Student: This site on a peptidoglycan-binding protein mixes hydrophobic side chains with polar groups that must give up water to meet a partner. How can a nanobody accommodate both?

The target: MATVKFFLGIVCLALAGSDSLPGGDSINLRQDPALADRKRLLQVAEKELGVRERSGKNDGPRVAGYLSYVNVPEGSAWCAAFVSWVFGQAGYPVPRTAWSPALFPLSKRTKDIRPGIVFGIYFSHLKRIAHCGFAERSDGDWLITIEGNTNPAGSREGDGVYRKRRHLKAVKYFADWAKRKGVEDEN

The starting nanobody: QVQLVESGGGVVQPGRSLRLSCAASGFLIEFDLMGWYRQAPGKQRELVASIDSDGSSTNYADSVKGRFTISRDNSKNTMYLQMNSLKPEDTAVYYCARIFFGASGSPEPKYYWGQGTQVTVSS

Co-folded model of the target and the binder:
Amino acid sequence: MATVKFFLGIVCLALAGSDSLPGGDSINLRQDPALADRKRLLQVAEKELGVRERSGKNDGPRVAGYLSYVNVPEGSAWCAAFVSWVFGQAGYPVPRTAWSPALFPLSKRTKDIRPGIVFGIYFSHLKRIAHCGFAERSDGDWLITIEGNTNPAGSREGDGVYRKRRHLKAVKYFADWAKRKGVEDEN
Amino acid sequence: QVQLVESGGGVVQPGRSLRLSCAASGFLIEFDLMGWYRQAPGKQRELVASIDSDGSSTNYADSVKGRFTISRDNSKNTMYLQMNSLKPEDTAVYYCARIFFGASGSPEPKYYWGQGTQVTVSS
Repeated sequence: MATVKFFLGIVCLALAGSDSLPGGDSINLRQDPALADRKRLLQVAEKELGVRERSGKNDGPRVAGYLSYVNVPEGSAWCAAFVSWVFGQAGYPVPRTAWSPALFPLSKRTKDIRPGIVFGIYFSHLKRIAHCGFAERSDGDWLITIEGNTNPAGSREGDGVYRKRRHLKAVKYFADWAKRKGVEDEN
Repeated sequence: QVQLVESGGGVVQPGRSLRLSCAASGFLIEFDLMGWYRQAPGKQRELVASIDSDGSSTNYADSVKGRFTISRDNSKNTMYLQMNSLKPEDTAVYYCARIFFGASGSPEPKYYWGQGTQVTVSS
């Protein structure tokens, strides 16, 4: 399987409810037409914090729900299923996939870190994106995340939905699925 | 419900071409890893070609490189295999596959299979 490799772009953005100023890299929340959607995505994800697998084999009633949403059996890797399920709960018809690389098509890639942006981690031994989750915010060189199929130690084998800290350099791609075609035009 | 339906198989002479189609339902192929596999009589099922969600990341078995081309049309939710310069050793049942994975970080694939379509290359 061929993996497309691109330079990792790291953009640290602090989201605030104020106007942009000269020499600043702040984003005014009133000027982000998807702000309400981004907050809804994170609210949905936050309510899932504390979900755990029943036996550590990608199982359990909530995990099976995420997997059913993307039409793969219980026992499958579920980080992308969790991301997809959160979008579905927030009213988005896509993304809808269990395949984490599919969350990062060129048309959705971004260097702007905003609430509800999807992040992806490249696994060198698999030569692909193999983990993903939501960015909640950046804090200096660190990303605050909500992720499924992970654990507090950051191992590749996960057992639940957790809020975590990840260094921005560990992230390969970001994708913005919160912008809807034509939404800004109608507002 | 995931369903994969192959078509386009048949009997052809060596050197001729066939185009196989796989119509998918229950998921969108643009978000998945898809593949064509084949199984000759008395042999195990083997990968022929795969195509990733971006549509340009493809992989081919050495025995078909340069002769076969995998592609897809997302608007029709259909994957294709163009098979040129067919040889008797290409004779097999060809299967469409949706490829997914178990534990996070696991290299071992799992599959949803179609019912298969027969390709026979004989004079």

Tutor: The structures and outcomes here come from prediction, not measurement, and real binding may differ. Numbering runs sequentially along each chain, not by an antibody scheme, and every replacement is in the binder.

Student: Phe101 in CDR3 lies against target Trp99 and pairs backbones with target Ala77. If we swap in Phe101→His, does the binder hold on any differently?

Tutor: Yes, its predicted hold is far weaker, with no reliable pose. The smaller, more polar ring probably suits tryptophan poorly.

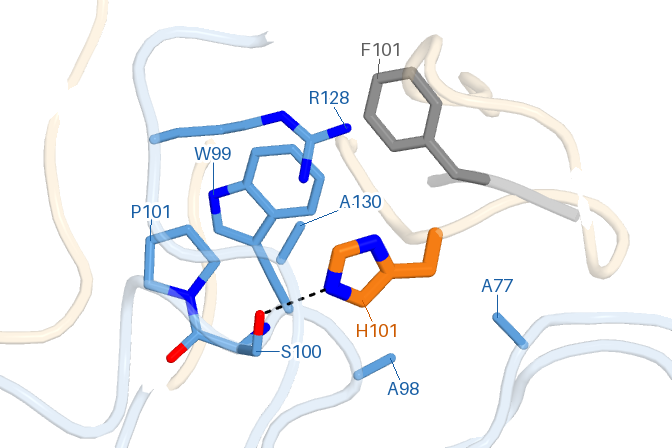
Phe101→His near target Ala77 and Trp99, with the old side chain gray, the new orange and target residues blue. Here and below, any dashes link polar atoms that lie close in one sampled model; a bond that most other predictions lack is treated as absent in the text.

Student: Asp52 in CDR2 hydrogen-bonds to target Trp99, Asn59 has no steady partner, and Tyr112 in CDR3 meets target Asn71 and Pro73. Does Asp52→Gly/Asn59→Asp/Tyr112→Ser hold on as well as before?

Tutor: No, it is modelled to hold far less well, and its placement is uncertain. Removing two contacting side chains may be responsible.

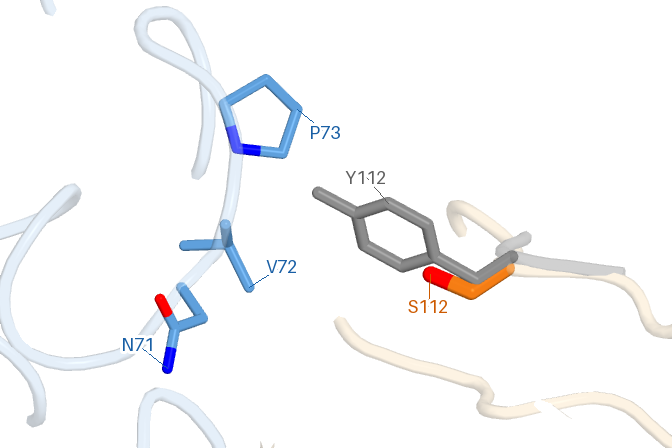
Tyr112→Ser, laid onto the baseline pose, near target Asn71, Val72 and Pro73.

Student: Leu33 in CDR1 touches target Trp99, Ser57 lacks steady contacts, and Gly102 pairs backbones with target Ala77. Briefly: Leu33→Tyr/Ser57→Trp/Gly102→His and binding?

Tutor: It greatly impairs predicted binding, leaving no trustworthy pose. All three side chains grow, so crowding is plausible.

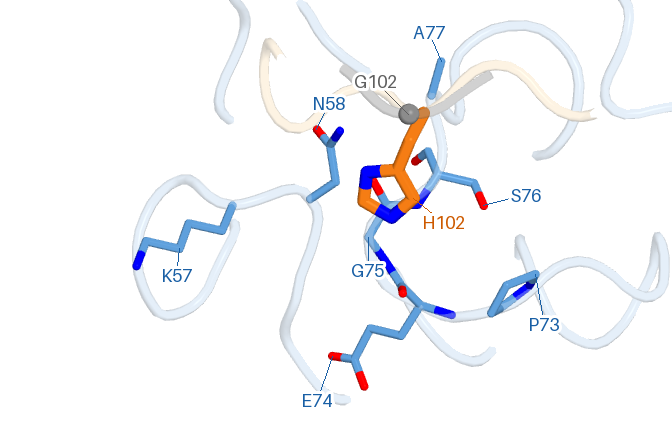
Gly102→His, laid onto the baseline pose, near target Asn58, Ser76 and Ala77.

Student: Asp32 grazes target Thr97 and Trp99, Phe101 leans on that tryptophan, and Ala103 brushes target Asn58, Ala77 and Glu157. Is Asp32→Glu/Phe101→Tyr/Ala103→Ser enhancing, neutral or detrimental for affinity?

Tutor: Enhancing, by prediction, and it becomes the baseline. Glu32 hydrogen-bonds to target Thr97 and Ser103 to target Glu157, while Tyr101 keeps phenylalanine's contacts. The longer acid and serine's hydroxyl may turn near misses into bonds, though their shares are unresolved.

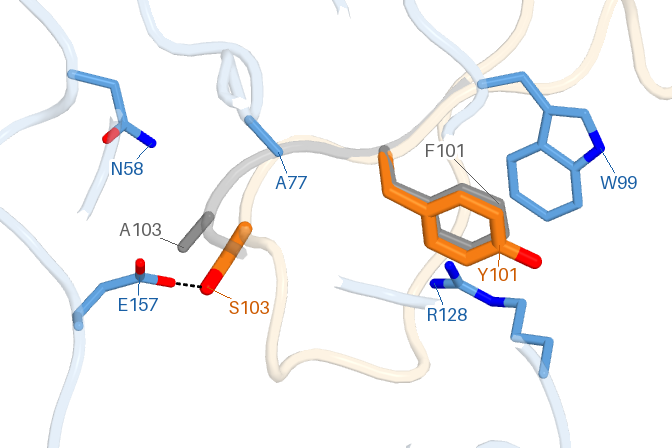
Phe101→Tyr/Ala103→Ser near target Ala77, Trp99 and Glu157.

Student: Phe31 in CDR1 nestles among target Val94, Pro95, Thr97, Ala102 and Trp177, while Ser106 skims target Leu126 and Arg128. Were the binder to carry Phe31→Arg/Ser106→Thr, how would it fare?

Tutor: Likely far worse than the baseline, with no dependable pose predicted. Putting a charge into that largely hydrophobic patch is probably costly.

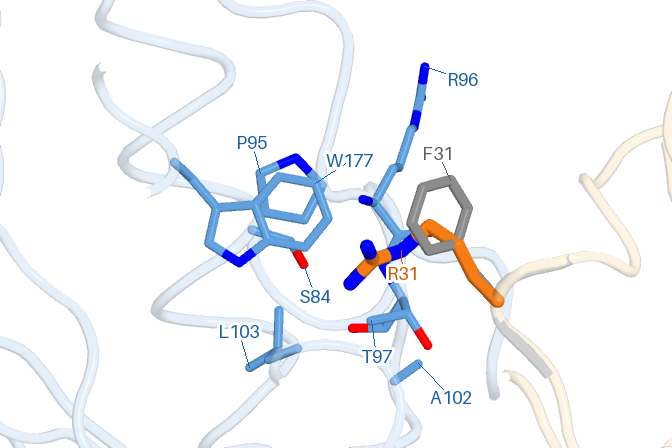
Phe31→Arg, laid onto the baseline pose, near target Pro95, Thr97 and Trp177.

Student: Phe31 occupies that patch, Phe100 covers target Val72 and Pro73, and Tyr101 meets target Trp99. If we swap in Phe31→Leu/Phe100→Asp/Tyr101→Met, does the hold change?

Tutor: Yes, the predicted hold weakens sharply, and no clear pose emerges. Three aromatic rings disappear together, presumably taking much hydrophobic packing with them.

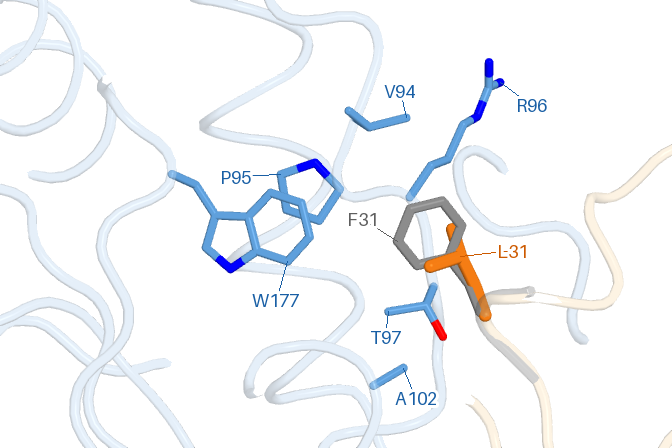
Phe31→Leu, laid onto the baseline pose, near target Val94, Pro95 and Trp177.

Student: Gly102's backbone now bonds to target Asn58, and Pro107 just reaches target Leu126. Does Gly102→Val/Pro107→Leu hold on as well as before?

Tutor: Yes, about as well in the prediction, so the baseline stays. Val102 keeps the bond and touches target Ser76, while Leu107 rests against target Leu126. The added contact brings no evident gain.

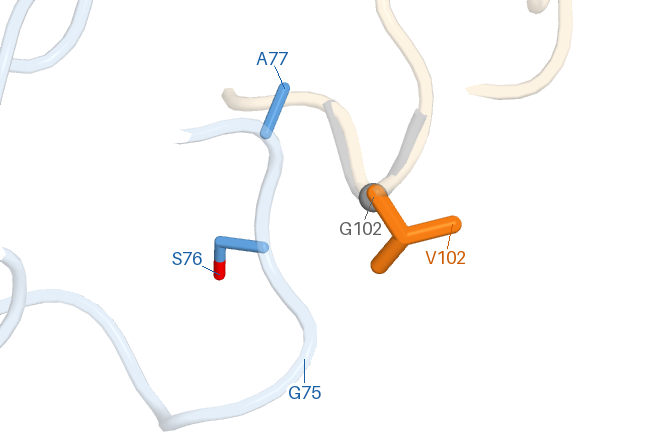
Gly102→Val near target Gly75, Ser76 and Ala77.

Student: Phe31 sits in its hydrophobic patch, while Tyr112 bonds to target Asn71's backbone and touches target Pro73. Briefly: Phe31→His/Tyr112→Val and binding?

Tutor: It severely impairs computed binding. His31 keeps only a backbone bond to target Thr97, and Val112 has no steady contact. Histidine may be too polar for the patch, but either loss could matter.

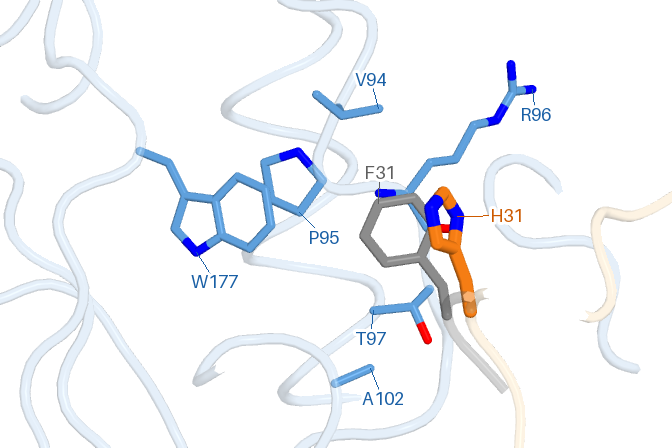
Phe31→His near target Val94, Thr97 and Trp177.

Student: Ser106 skims target Leu126 and Arg128, and Tyr112 has those same partners. How would you classify Ser106→Asp/Tyr112→Asp?

Tutor: Neutral for predicted affinity, and the baseline stands. Neither aspartate makes steady contact, and binder Arg98 loses its bond to target Val70. Tyr112 thus seems dispensable, which points toward position 31 in the previous variant.

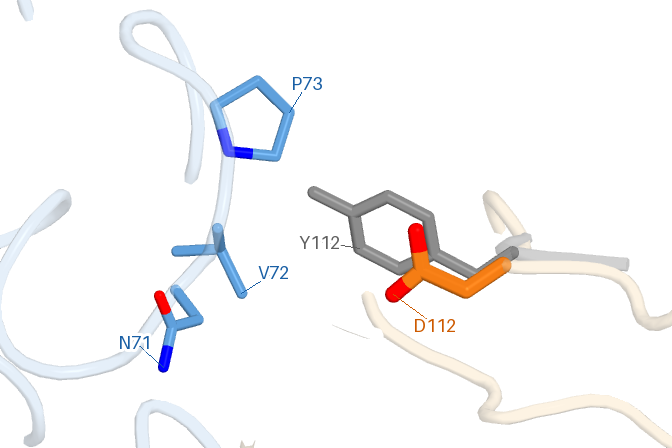
Tyr112→Asp near target Asn71, Val72 and Pro73.

Student: Gly102 bonds to target Asn58, and Ser104 lightly brushes target residues including Phe123, Ala130 and Asn149. Were the binder to carry Gly102→Lys/Ser104→Glu, how would it fare?

Tutor: Likely better, by prediction, making this the baseline. Lys102 keeps that bond and pairs backbones with target Ala77. Glu104 fits against target Cys79, His131 and Asn149, hydrogen-bonding to the histidine. Its longer reach may help, although neither replacement appears alone.

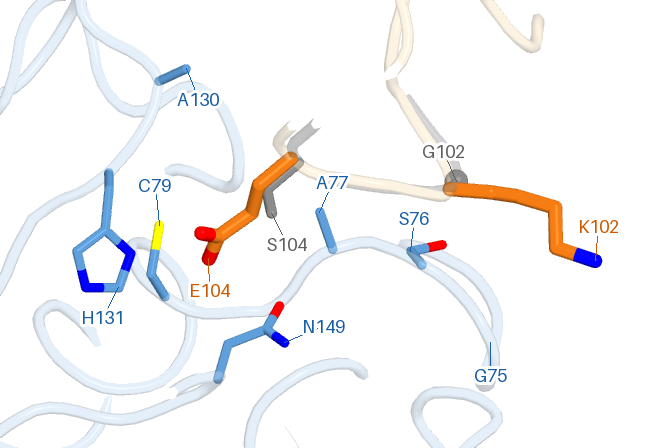
Gly102→Lys/Ser104→Glu near target Ala77, Cys79, His131 and Asn149.

Student: Ile29 in CDR1 has no steady target contact. If we swap in Ile29→Phe, does the binder hold on any differently?

Tutor: Yes, it is predicted to hold better, and becomes the baseline. Phe29 has no steady contact either, but binder Phe27 now meets target Asn71, and binder Leu28 and Phe31 meet target Arg96, while binder Ser53 leaves target Ala102. The larger side chain may reshape the loop.

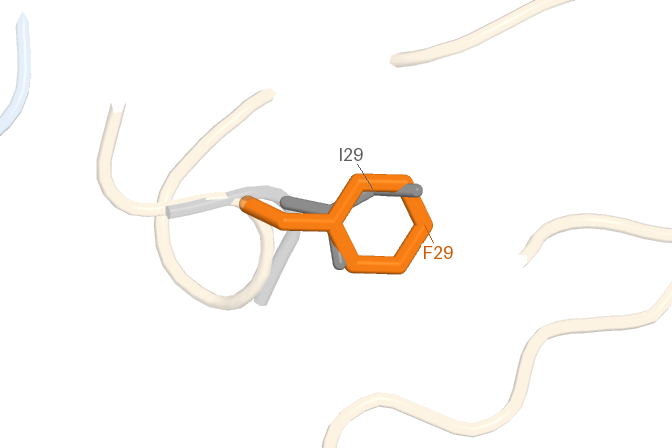
Ile29→Phe, with no target residue close enough to draw.

Student: Gly26 grazes target Asn71, Phe27 rests on it, and Phe31 contacts target Val94 through Thr97 and Trp177. Does Gly26→Asp/Phe27→Ser/Phe31→Tyr hold on as well as before?

Tutor: No, the expected hold is far poorer, without a credible pose. Burying a hydroxyl, removing a ring or restricting the glycine's backbone could each contribute.

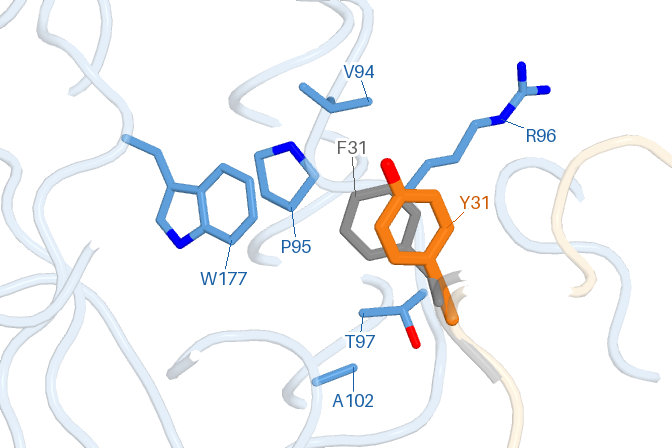
Phe31→Tyr near target Val94, Arg96 and Trp177.

Student: Arg98 in CDR3 hydrogen-bonds to the backbone of target Val70 and Asn71. Briefly: Arg98→Gln and binding?

Tutor: It impairs predicted binding. Gln98 merely grazes target Val72, and binder Phe100 loses target Ser76, although binder Tyr101 gains target Arg128. Glutamine is probably too short to reach the carbonyls that accept arginine's bonds.

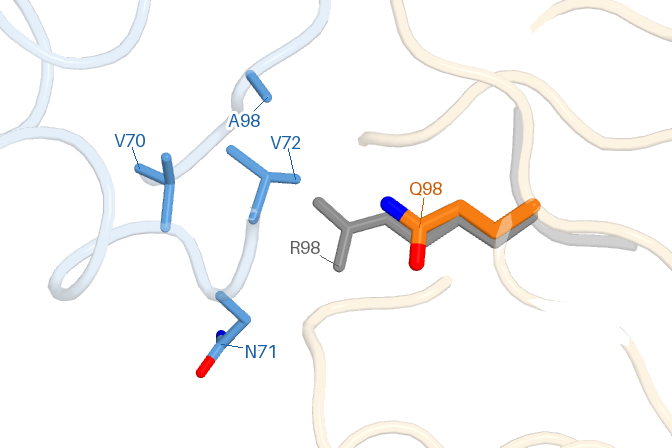
Arg98→Gln near target Val70, Asn71 and Val72.

Student: Phe31 spans its patch, including target Val94 and Trp177, and Pro107 now rests against target Leu126. Is Phe31→Leu/Pro107→Leu enhancing, neutral or detrimental?

Tutor: Detrimental to modelled affinity. Leu31 stays in the patch and gains target Ala102 but loses target Val94 and Trp177, while binder Phe27 leaves target Asn71. Leu107 keeps proline's contact and appears in an earlier neutral variant, so the missing ring is the likelier cause.

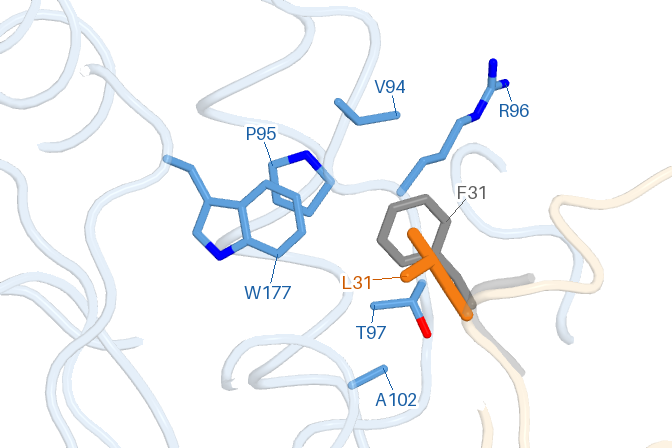
Phe31→Leu near target Val94, Ala102 and Trp177.

Student: Glu32 lies against target Thr97, hydrogen-bonding to it and to target Ala98's backbone. Were the binder to carry Glu32→Asp, how would it fare?

Tutor: Likely worse than the baseline, as computed. Asp32 retains only the bond to target Thr97, and binder Phe31 loses target Arg96. The charge is unchanged, so glutamate's extra methylene probably supplies useful reach.

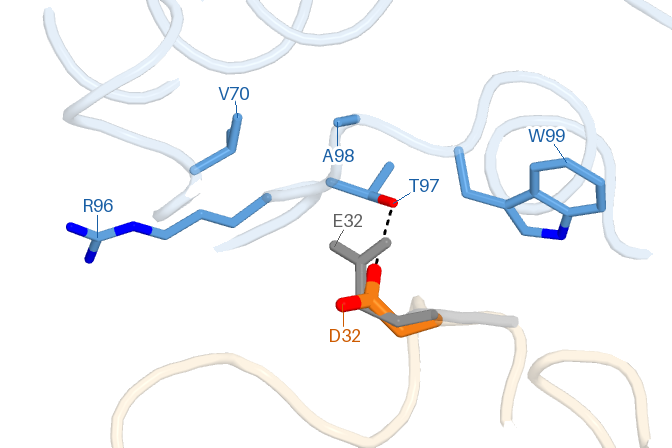
Glu32→Asp near target Arg96, Thr97 and Ala98.

Student: Asp52 hydrogen-bonds to target Trp99. If we swap in Asp52→Arg, does the hold change?

Tutor: Yes, the predicted hold drops steeply, with no settled pose. Arginine cannot accept a bond from the indole NH, and its bulk and charge may sit badly near target Lys127 and Arg128.

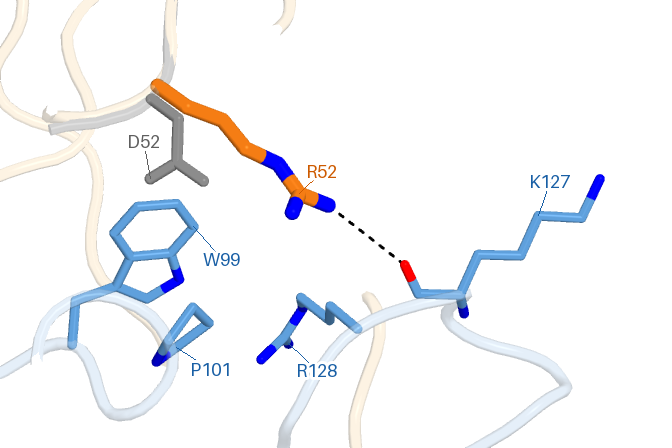
Asp52→Arg near target Trp99, Lys127 and Arg128.

Student: Which design comes out best overall?

Tutor: The one carrying Ile29→Phe/Asp32→Glu/Phe101→Tyr/Gly102→Lys/Ala103→Ser/Ser104→Glu, which is predicted to bind far better than the start, with a confidently modelled interface.

Its sequence: QVQLVESGGGVVQPGRSLRLSCAASGFLFEFELMGWYRQAPGKQRELVASIDSDGSSTNYADSVKGRFTISRDNSKNTMYLQMNSLKPEDTAVYYCARIFYKSEGSPEPKYYWGQGTQVTVSS

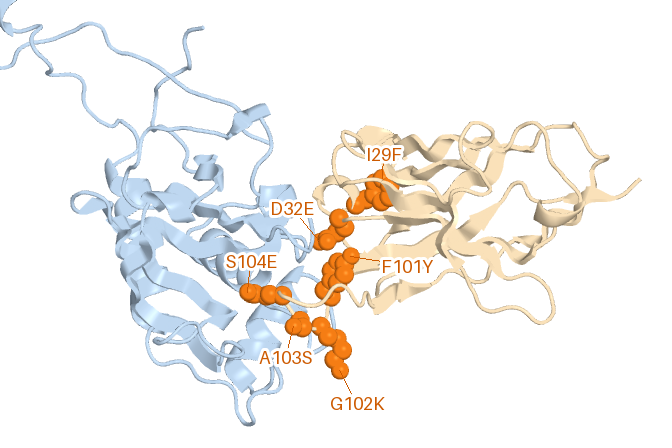
The final complex, with the target pale blue, the binder pale orange and side chains that differ from the start as orange spheres.

Student: What does this target want from a binder?

Tutor: The predictions favor aromatic rings on its hydrophobic surfaces: Phe31 against target Val94, Pro95 and Trp177, tyrosine or phenylalanine at 101 against target Trp99, and probably Phe100 over target Val72 and Pro73. Phe29 seems to help indirectly, through CDR1's shape.

They also favor polar side chains with suitable reach and bonding groups: Glu32 for target Thr97 and Ala98, Asp52 for target Trp99, and Arg98 for the backbone of target Val70 and Asn71. Ser103 toward target Glu157, Glu104 toward target His131 and Lys102's backbone pairing have support only in combinations.

Binder positions 106, 107 and 112 look more forgiving. The predictions argue against smaller or more polar residues at 31, histidine at 101, shorter side chains at 32 or 98, and arginine at 52.